# Reading a minibinder's interface with an HD family phosphohydrolase

The surface this binder covers is a patchwork of helices and loops, where charged and polar side chains sit among aromatic and other hydrophobic ones. It belongs to an HD family phosphohydrolase from Bacillota, and the sequence here may be a single domain of that protein.

Target: MLPTNGAVIAAMADYNRGDAPRINHALKVYAYAKSIGEQEGLLEKEQAILETAAILHDIGIHESERKYGSADGRYQQIEGPDIAETLLHGLGCKDKDAIDRIRFLIAHHHTYTDVDGLDYRILIEADFLVNLDESPSMRRSSEEILRNHFQTGAGVRFWKALFQL

Starting minibinder, 90 residues: PLTKEEKKAKVEKQIAKLEGSTEEEKAEALALFSNLFDDPAAAAREFGLTEREAQRILNSLNLAIDSPEGITPLDILQALADYDRKMAQR

The structures are computer models, so every effect on binding is a prediction rather than a measurement. Each design mutates the best binder so far, called the incumbent, and is compared with it.

## 1. Ser21Tyr and Arg52Lys

Binder Ser21, in a loop, only brushes target Arg140, while Arg52, in helix 4, has no steady partner. With Ser21Tyr and Arg52Lys, the binder is predicted to bind much more strongly, and this design becomes the incumbent.

Tyr21 packs against target Ser137 and Arg140 and hydrogen-bonds to the Ser137 backbone. Binder Glu19 gains backbone hydrogen bonds to target Ser141 and Glu144, although binder Arg85 loses a salt bridge to target Glu134. Lys52 has no steady partner either, so the ring is the likelier contributor, but neither mutation is tested alone.

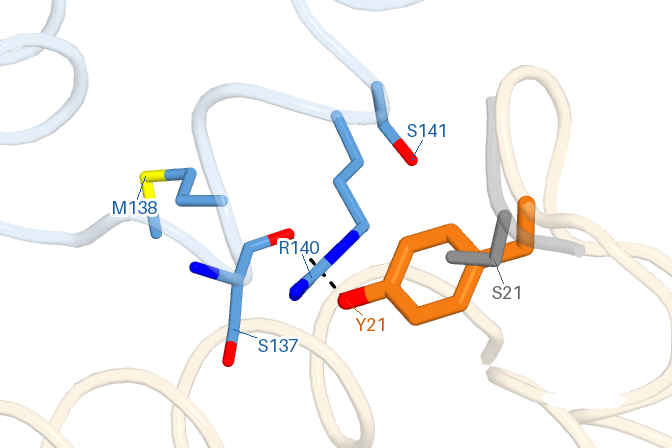
Ser21Tyr beside target Ser137, Met138, Arg140 and Ser141, with the old side chain gray, the new one orange and target residues blue. Each close-up shows one of several predicted models, with close polar atoms joined by dashes; the text counts only contacts that most of the models share.

## 2. Ser60Leu and Leu63Trp

In helix 4, binder Ser60 hydrogen-bonds to target Ser70, and Leu63 rests on target Asp72 and Tyr75. The Ser60Leu/Leu63Trp variant is predicted to engage the target far less strongly than the incumbent.

The model gives no reliable binding arrangement, so there are no new contacts to read. Enlarging two side chains on one helix face may crowd the interface.

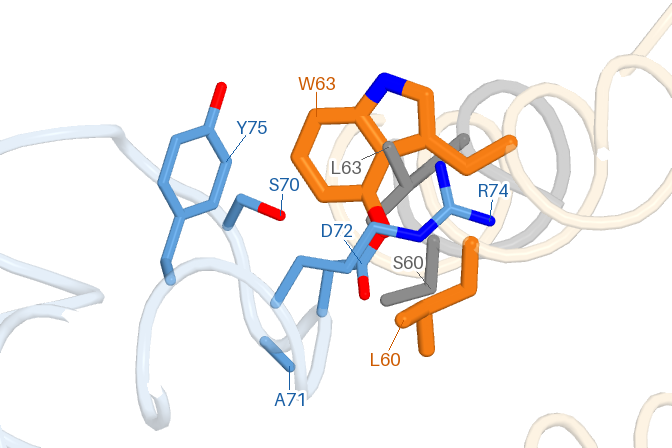
Ser60Leu and Leu63Trp with target Ser70, Asp72, Arg74 and Tyr75.

## 3. Glu19Ala and Leu80Thr

Besides its backbone hydrogen bonds, binder Glu19 forms a salt bridge with target Arg147 and packs against the like-charged Glu144. Leu80, in helix 5, lies on target Ser137. For Glu19Ala with Leu80Thr, predicted binding is down against the incumbent.

Ala19 loses the salt bridge and the backbone bond to Glu144, while Thr80 still meets Ser137. Threonine branches at its beta carbon, next to the backbone, which tends to suit helices poorly. Either mutation could be responsible.

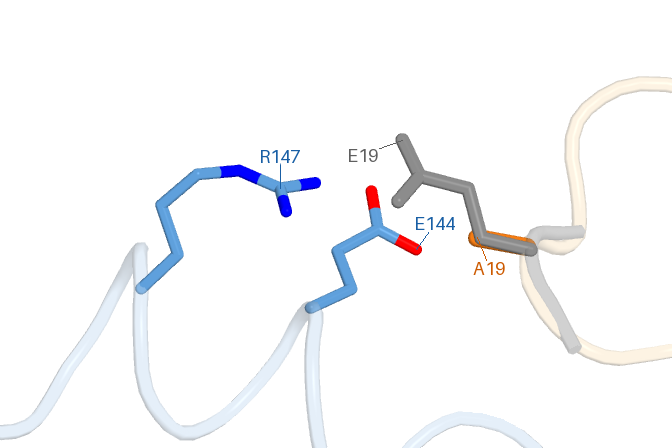
Glu19Ala beside target Glu144 and Arg147.

## 4. Leu74Ile

Binder Leu74, in helix 5, packs against the rings of target Tyr112 and Phe128. After Leu74Ile, the predicted affinity is much lower.

Ile74 keeps both partners and adds target Ile145. Farther along the helix, however, binder Asp84 stops packing on target Ser135, and binder Arg85 loses its hydrogen bond to target Asn131. Beta branching may shift how the helix sits, so that an extra local contact accompanies a poorer overall fit.

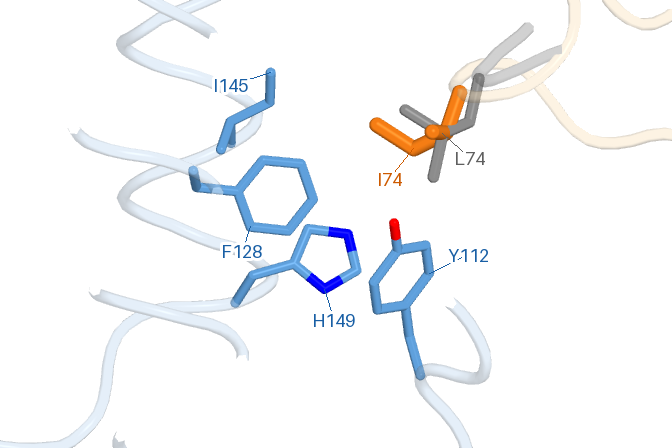
Leu74Ile among target Tyr112, Phe128, Ile145 and His149.

## 5. Glu25Gln

Binder Glu25, in helix 2, packs against target Arg140 and forms a salt bridge with it. Evaluated with Glu25Gln, the binder is predicted to bind more strongly, making this the new incumbent.

Gln25 keeps the packing without the salt bridge. The contacts do not explain the gain, though a neutral amide may cost less to strip of water than a carboxylate.

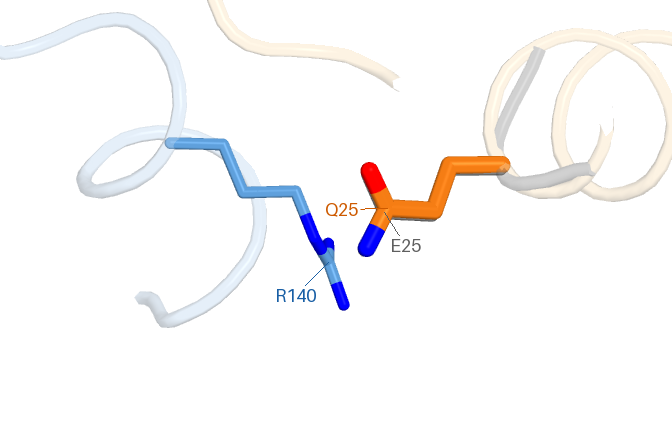
Glu25Gln beside target Arg140.

## 6. Ala81Gly

Binder Ala81, in helix 5, makes only glancing contact with target Ser135 and Met138. The Ala81Gly form is predicted to grip the target far less tightly.

Gly81 grazes the same residues, so the contacts offer little explanation. Alanine favors a helix whereas glycine loosens one, and the mutation may unsettle a helix that carries much of the interface.

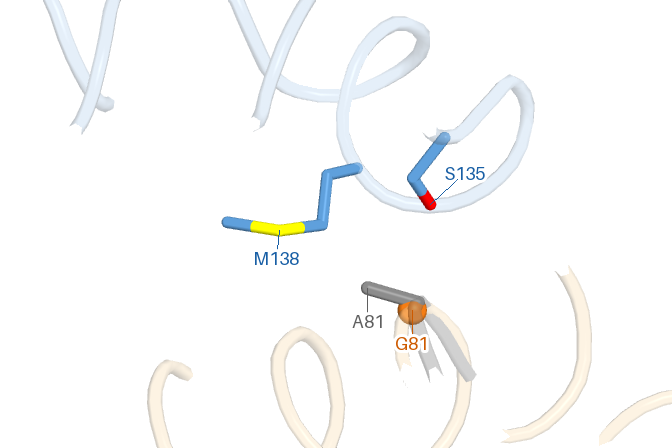
Ala81Gly near target Ser135 and Met138.

## 7. Leu80Ile

Binder Leu80 packs against target Ser137. If it is mutated to isoleucine, the binder is expected to bind much less strongly.

Ile80 still touches Ser137, but binder Asp84, one turn away, loses its packing on target Ser135. Isoleucine shares threonine's beta branch, suggesting that this shape sits badly here and may also have contributed in design 3.

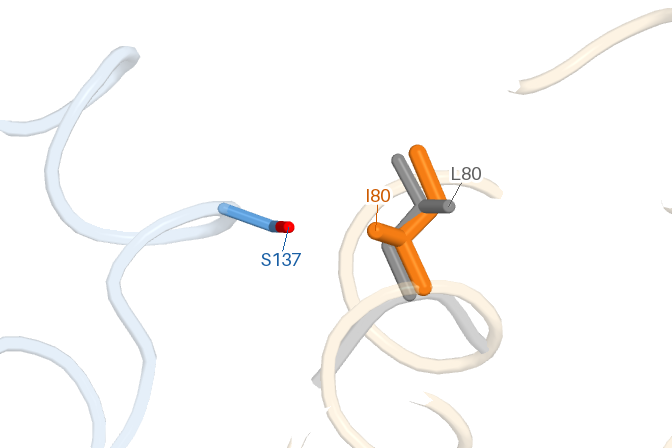
Leu80Ile against target Ser137.

## 8. Leu18His

Binder Leu18, in the loop, skims target Ser141 and Glu144. In the model, the Leu18His variant engages the target less strongly than the incumbent.

His18 gains a hydrogen bond to Glu144, while neighboring binder Glu19 loses its backbone bonds to Ser141 and Glu144. The new bond probably comes at the expense of the loop's seating.

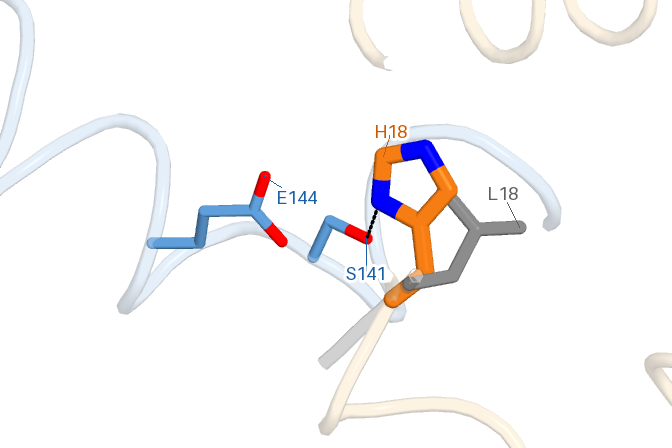
Leu18His beside target Ser141 and Glu144.

## 9. Ser60Gly and Gln78Met

Binder Ser60 hydrogen-bonds to target Ser70, and Gln78, in helix 5, to target Tyr112. With Ser60Gly and Gln78Met, predicted binding is about flat, and the incumbent stays.

Both bonds disappear. Gly60 barely reaches target Ser70 and Asp72, while Met78 packs on target Met138. Either the bonds contribute little or the new hydrophobic contact offsets their loss.

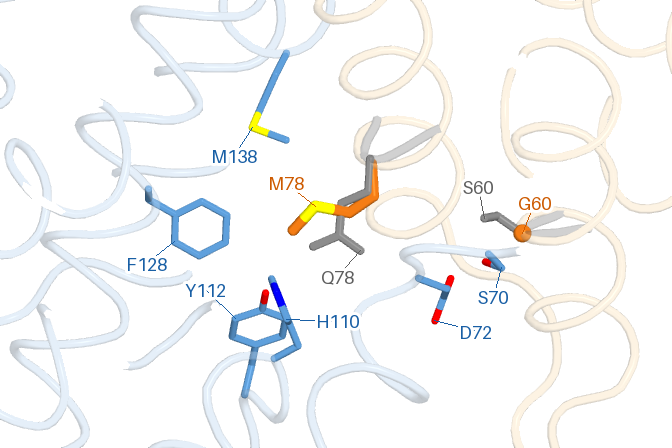
Ser60Gly and Gln78Met with target Ser70, Asp72, Tyr112 and Met138.

## 10. Arg85Tyr

In this comparison, binder Arg85, in helix 5, hydrogen-bonds to target Asn131 and forms a salt bridge with Glu134, but lies near the like-charged Arg22. After Arg85Tyr, the computed affinity is about the same, so the arginine stays.

Tyr85 packs on target Pro21 and Arg22 instead. New packing and relief from repulsion may balance the lost polar contacts.

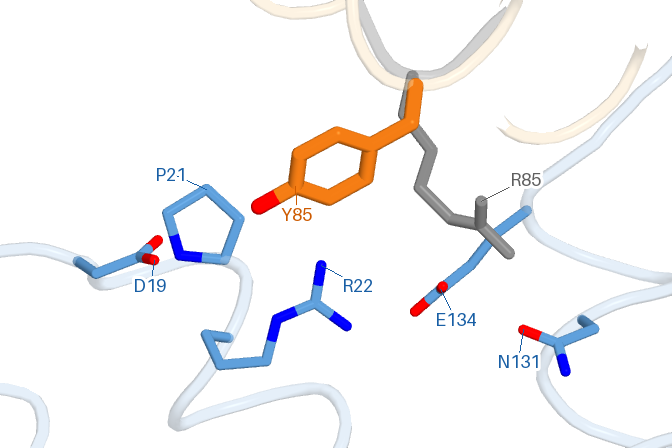
Arg85Tyr among target Pro21, Arg22, Asn131 and Glu134.

## 11. Arg56Ser

Binder Arg56, in helix 4, lies against target Glu65 and forms a salt bridge with it. Evaluated with Arg56Ser, the binder is predicted to bind more strongly, and it takes over as incumbent.

Ser56 hydrogen-bonds to the same glutamate. A short side chain may keep a polar link without the cost of immobilizing a long, flexible arginine.

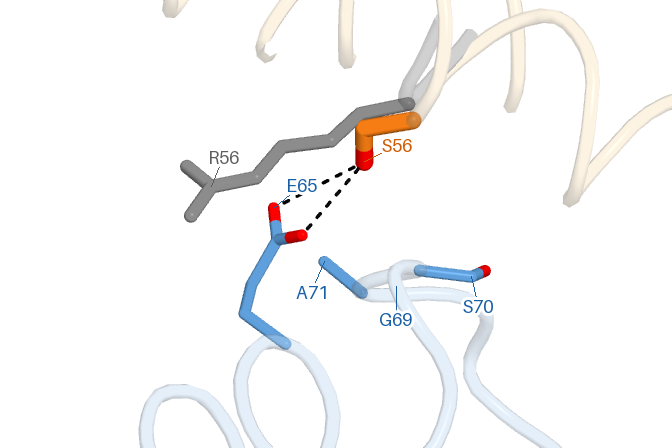
Arg56Ser near target Glu65, Gly69, Ser70 and Ala71.

## 12. Leu74Val and Leu77Ser

Binder Leu74 packs on target Tyr112 and Phe128, and Leu77, a turn along, on target Met138 and Ser141. The Leu74Val/Leu77Ser form is expected to grip the target far less tightly.

Val74 loses Phe128, and Ser77 only grazes Met138. Elsewhere, binder Glu19 loses its backbone bond to target Glu144, and binder Asp82 approaches the like-charged target Glu65. Shrinking both leucines probably hollows out the hydrophobic contact, though their shares cannot be separated.

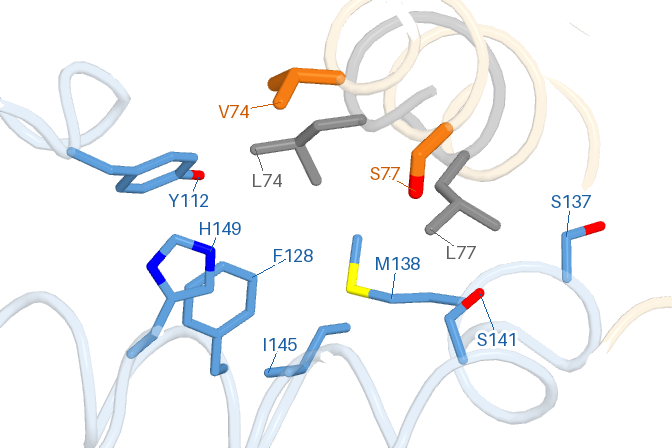
Leu74Val and Leu77Ser with target Tyr112, Phe128, Met138 and Ser141.

## 13. Gln55Thr and Ala64Tyr

In helix 4, binder Gln55 lightly touches target Gly69, and Ala64 does the same to target Arg74. Given Gln55Thr and Ala64Tyr, the binder is predicted to bind about as strongly as before, so neither is kept.

Thr55 remains peripheral. Tyr64 packs on target Asp72 and Arg74 and hydrogen-bonds to Asp72, while binder Asn59 stops packing on Gly69. The gains and losses may cancel.

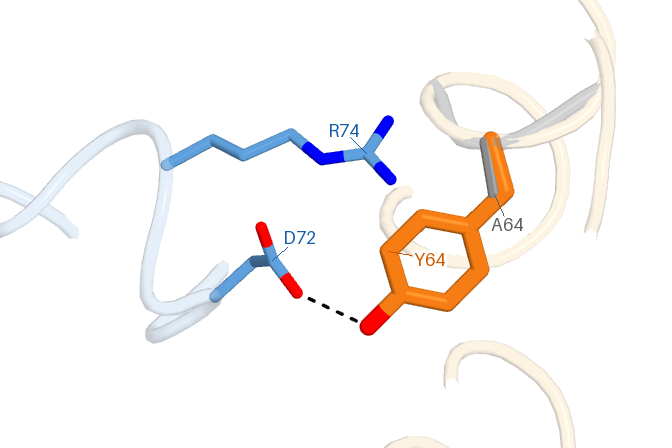
Ala64Tyr beside target Asp72 and Arg74.

## 14. Leu80Tyr

Binder Leu80 again starts against target Ser137. The Leu80Tyr variant is predicted to engage the target about as strongly as the incumbent, which stays.

Tyr80 packs on Ser137, while binder Tyr21 loses its packing there. Like leucine, tyrosine has no beta branch, so shape near the backbone appears to matter more than size at this position.

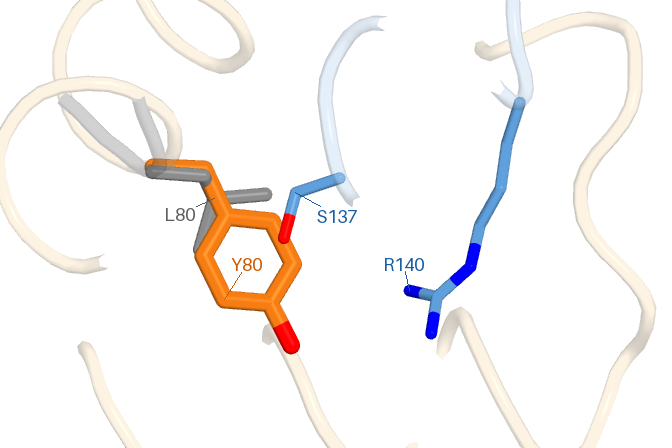
Leu80Tyr near target Ser137 and Arg140.

## 15. Leu63Tyr and Gln78His

Binder Leu63 packs on target Asp72, Arg74 and Tyr75. Gln78, in this incumbent, only skirts target His110, Tyr112, Phe128 and Met138. For Leu63Tyr with Gln78His, predicted binding is essentially level, and the incumbent holds.

Tyr63 keeps the leucine's partners, and His78 hydrogen-bonds to Tyr112 and packs on Met138. Position 63 apparently has room for a ring, so design 2 may reflect tryptophan's greater bulk, Leu60, or both.

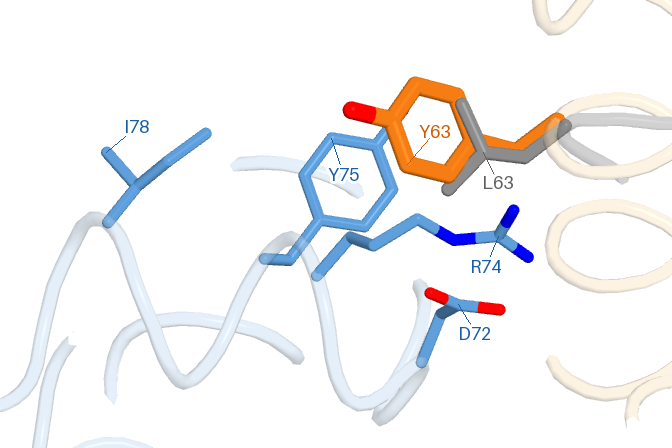
Leu63Tyr against target Asp72, Arg74 and Tyr75.

## 16. Glu19Gln

Binder Glu19 forms a salt bridge with target Arg147, sits against Glu144, and bonds through its backbone to Ser141 and Glu144. After Glu19Gln, the predicted affinity is about unchanged, and the glutamate stays.

Gln19 keeps the Ser141 bond and the Glu144 packing, losing the salt bridge and the backbone bond to Glu144. Relief from Glu144's repulsion may compensate. Ala19 lost the same bonds, which points toward Thr80 in design 3 without proving it.

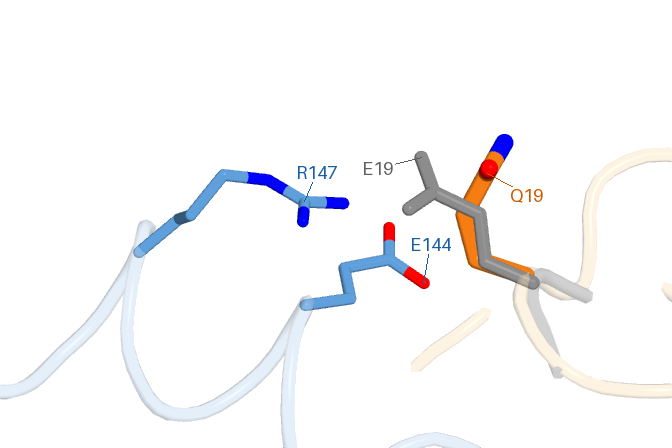
Glu19Gln beside target Glu144 and Arg147.

## 17. Tyr21Phe

Binder Tyr21 packs on target Ser137 and Arg140 and hydrogen-bonds to the Ser137 backbone. Evaluated with Tyr21Phe, the binder is predicted to bind about as strongly, so the tyrosine remains.

Phe21 preserves the packing without the hydrogen bond, suggesting that the ring matters more than its hydroxyl.

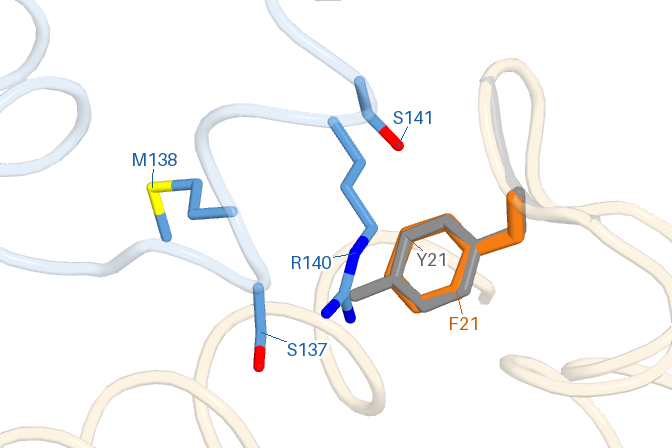
Tyr21Phe beside target Ser137, Met138, Arg140 and Ser141.

## 18. Leu63Phe and Leu77Phe

Binder Leu63 rests on target Asp72, Arg74 and Tyr75, and Leu77 on target Met138 and Ser141. The Leu63Phe/Leu77Phe form is predicted to grip the target far less tightly.

Phe63 keeps its partners, whereas Phe77 leaves Met138 and lies on Ser141 and Glu144. Since the similar Tyr63 was tolerated in design 15, a poor fit at position 77 is the likelier cause, though it is not isolated.

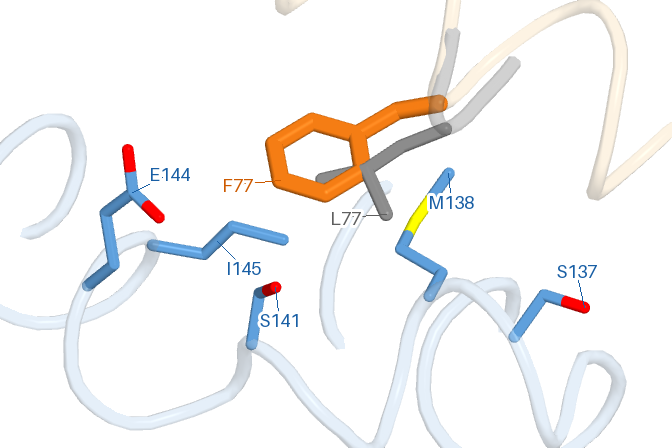
Leu77Phe among target Ser137, Met138, Ser141, Glu144 and Ile145.

## What this target wants from a binder

The best overall is design 11, carrying Ser21Tyr, Arg52Lys, Glu25Gln and Arg56Ser. Its interface is modelled with confidence, and it is predicted to bind far more strongly than the starting binder.

Final binder: PLTKEEKKAKVEKQIAKLEGYTEEQKAEALALFSNLFDDPAAAAREFGLTEKEAQSILNSLNLAIDSPEGITPLDILQALADYDRKMAQR

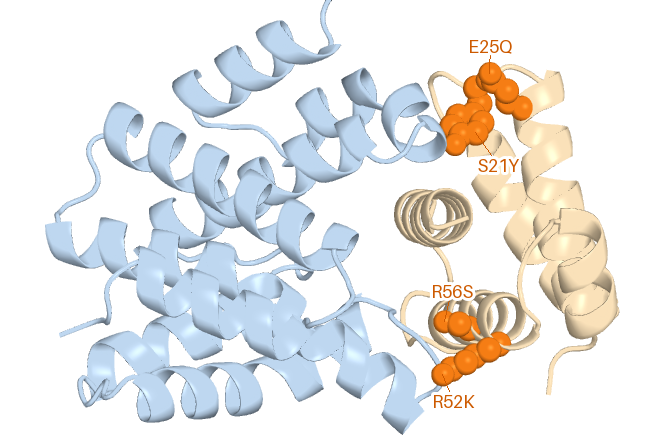
The final complex, with the target pale blue, the binder pale orange and side chains that differ from the start as orange spheres.

The predictions favor keeping the core of binder helix 5: Leu74 against target Tyr112 and Phe128, Leu77 against target Met138 and Ser141, alanine at 81, and leucine or tyrosine at 80 over target Ser137. Binder Asp84 hydrogen-bonds to target Ser135 and Ser137, and binder Asp75 pairs with target Arg74, though neither is tested by mutation.

Around that core, they favor an aromatic ring at binder position 21 and glutamine at 25, both against target Arg140, and serine at 56 facing target Glu65. Leu18 appears to keep the loop seated, while positions 19, 63, 78 and 85 allow some variety.

The models argue against beta branching at binder positions 74 and 80, glycine at 81 and histidine at 18. On the evidence of paired mutations only, they also discourage serine or phenylalanine at 77 and enlarging 60 and 63 together. Here, a well-fitting shape appears to count for more than an added hydrogen bond or salt bridge.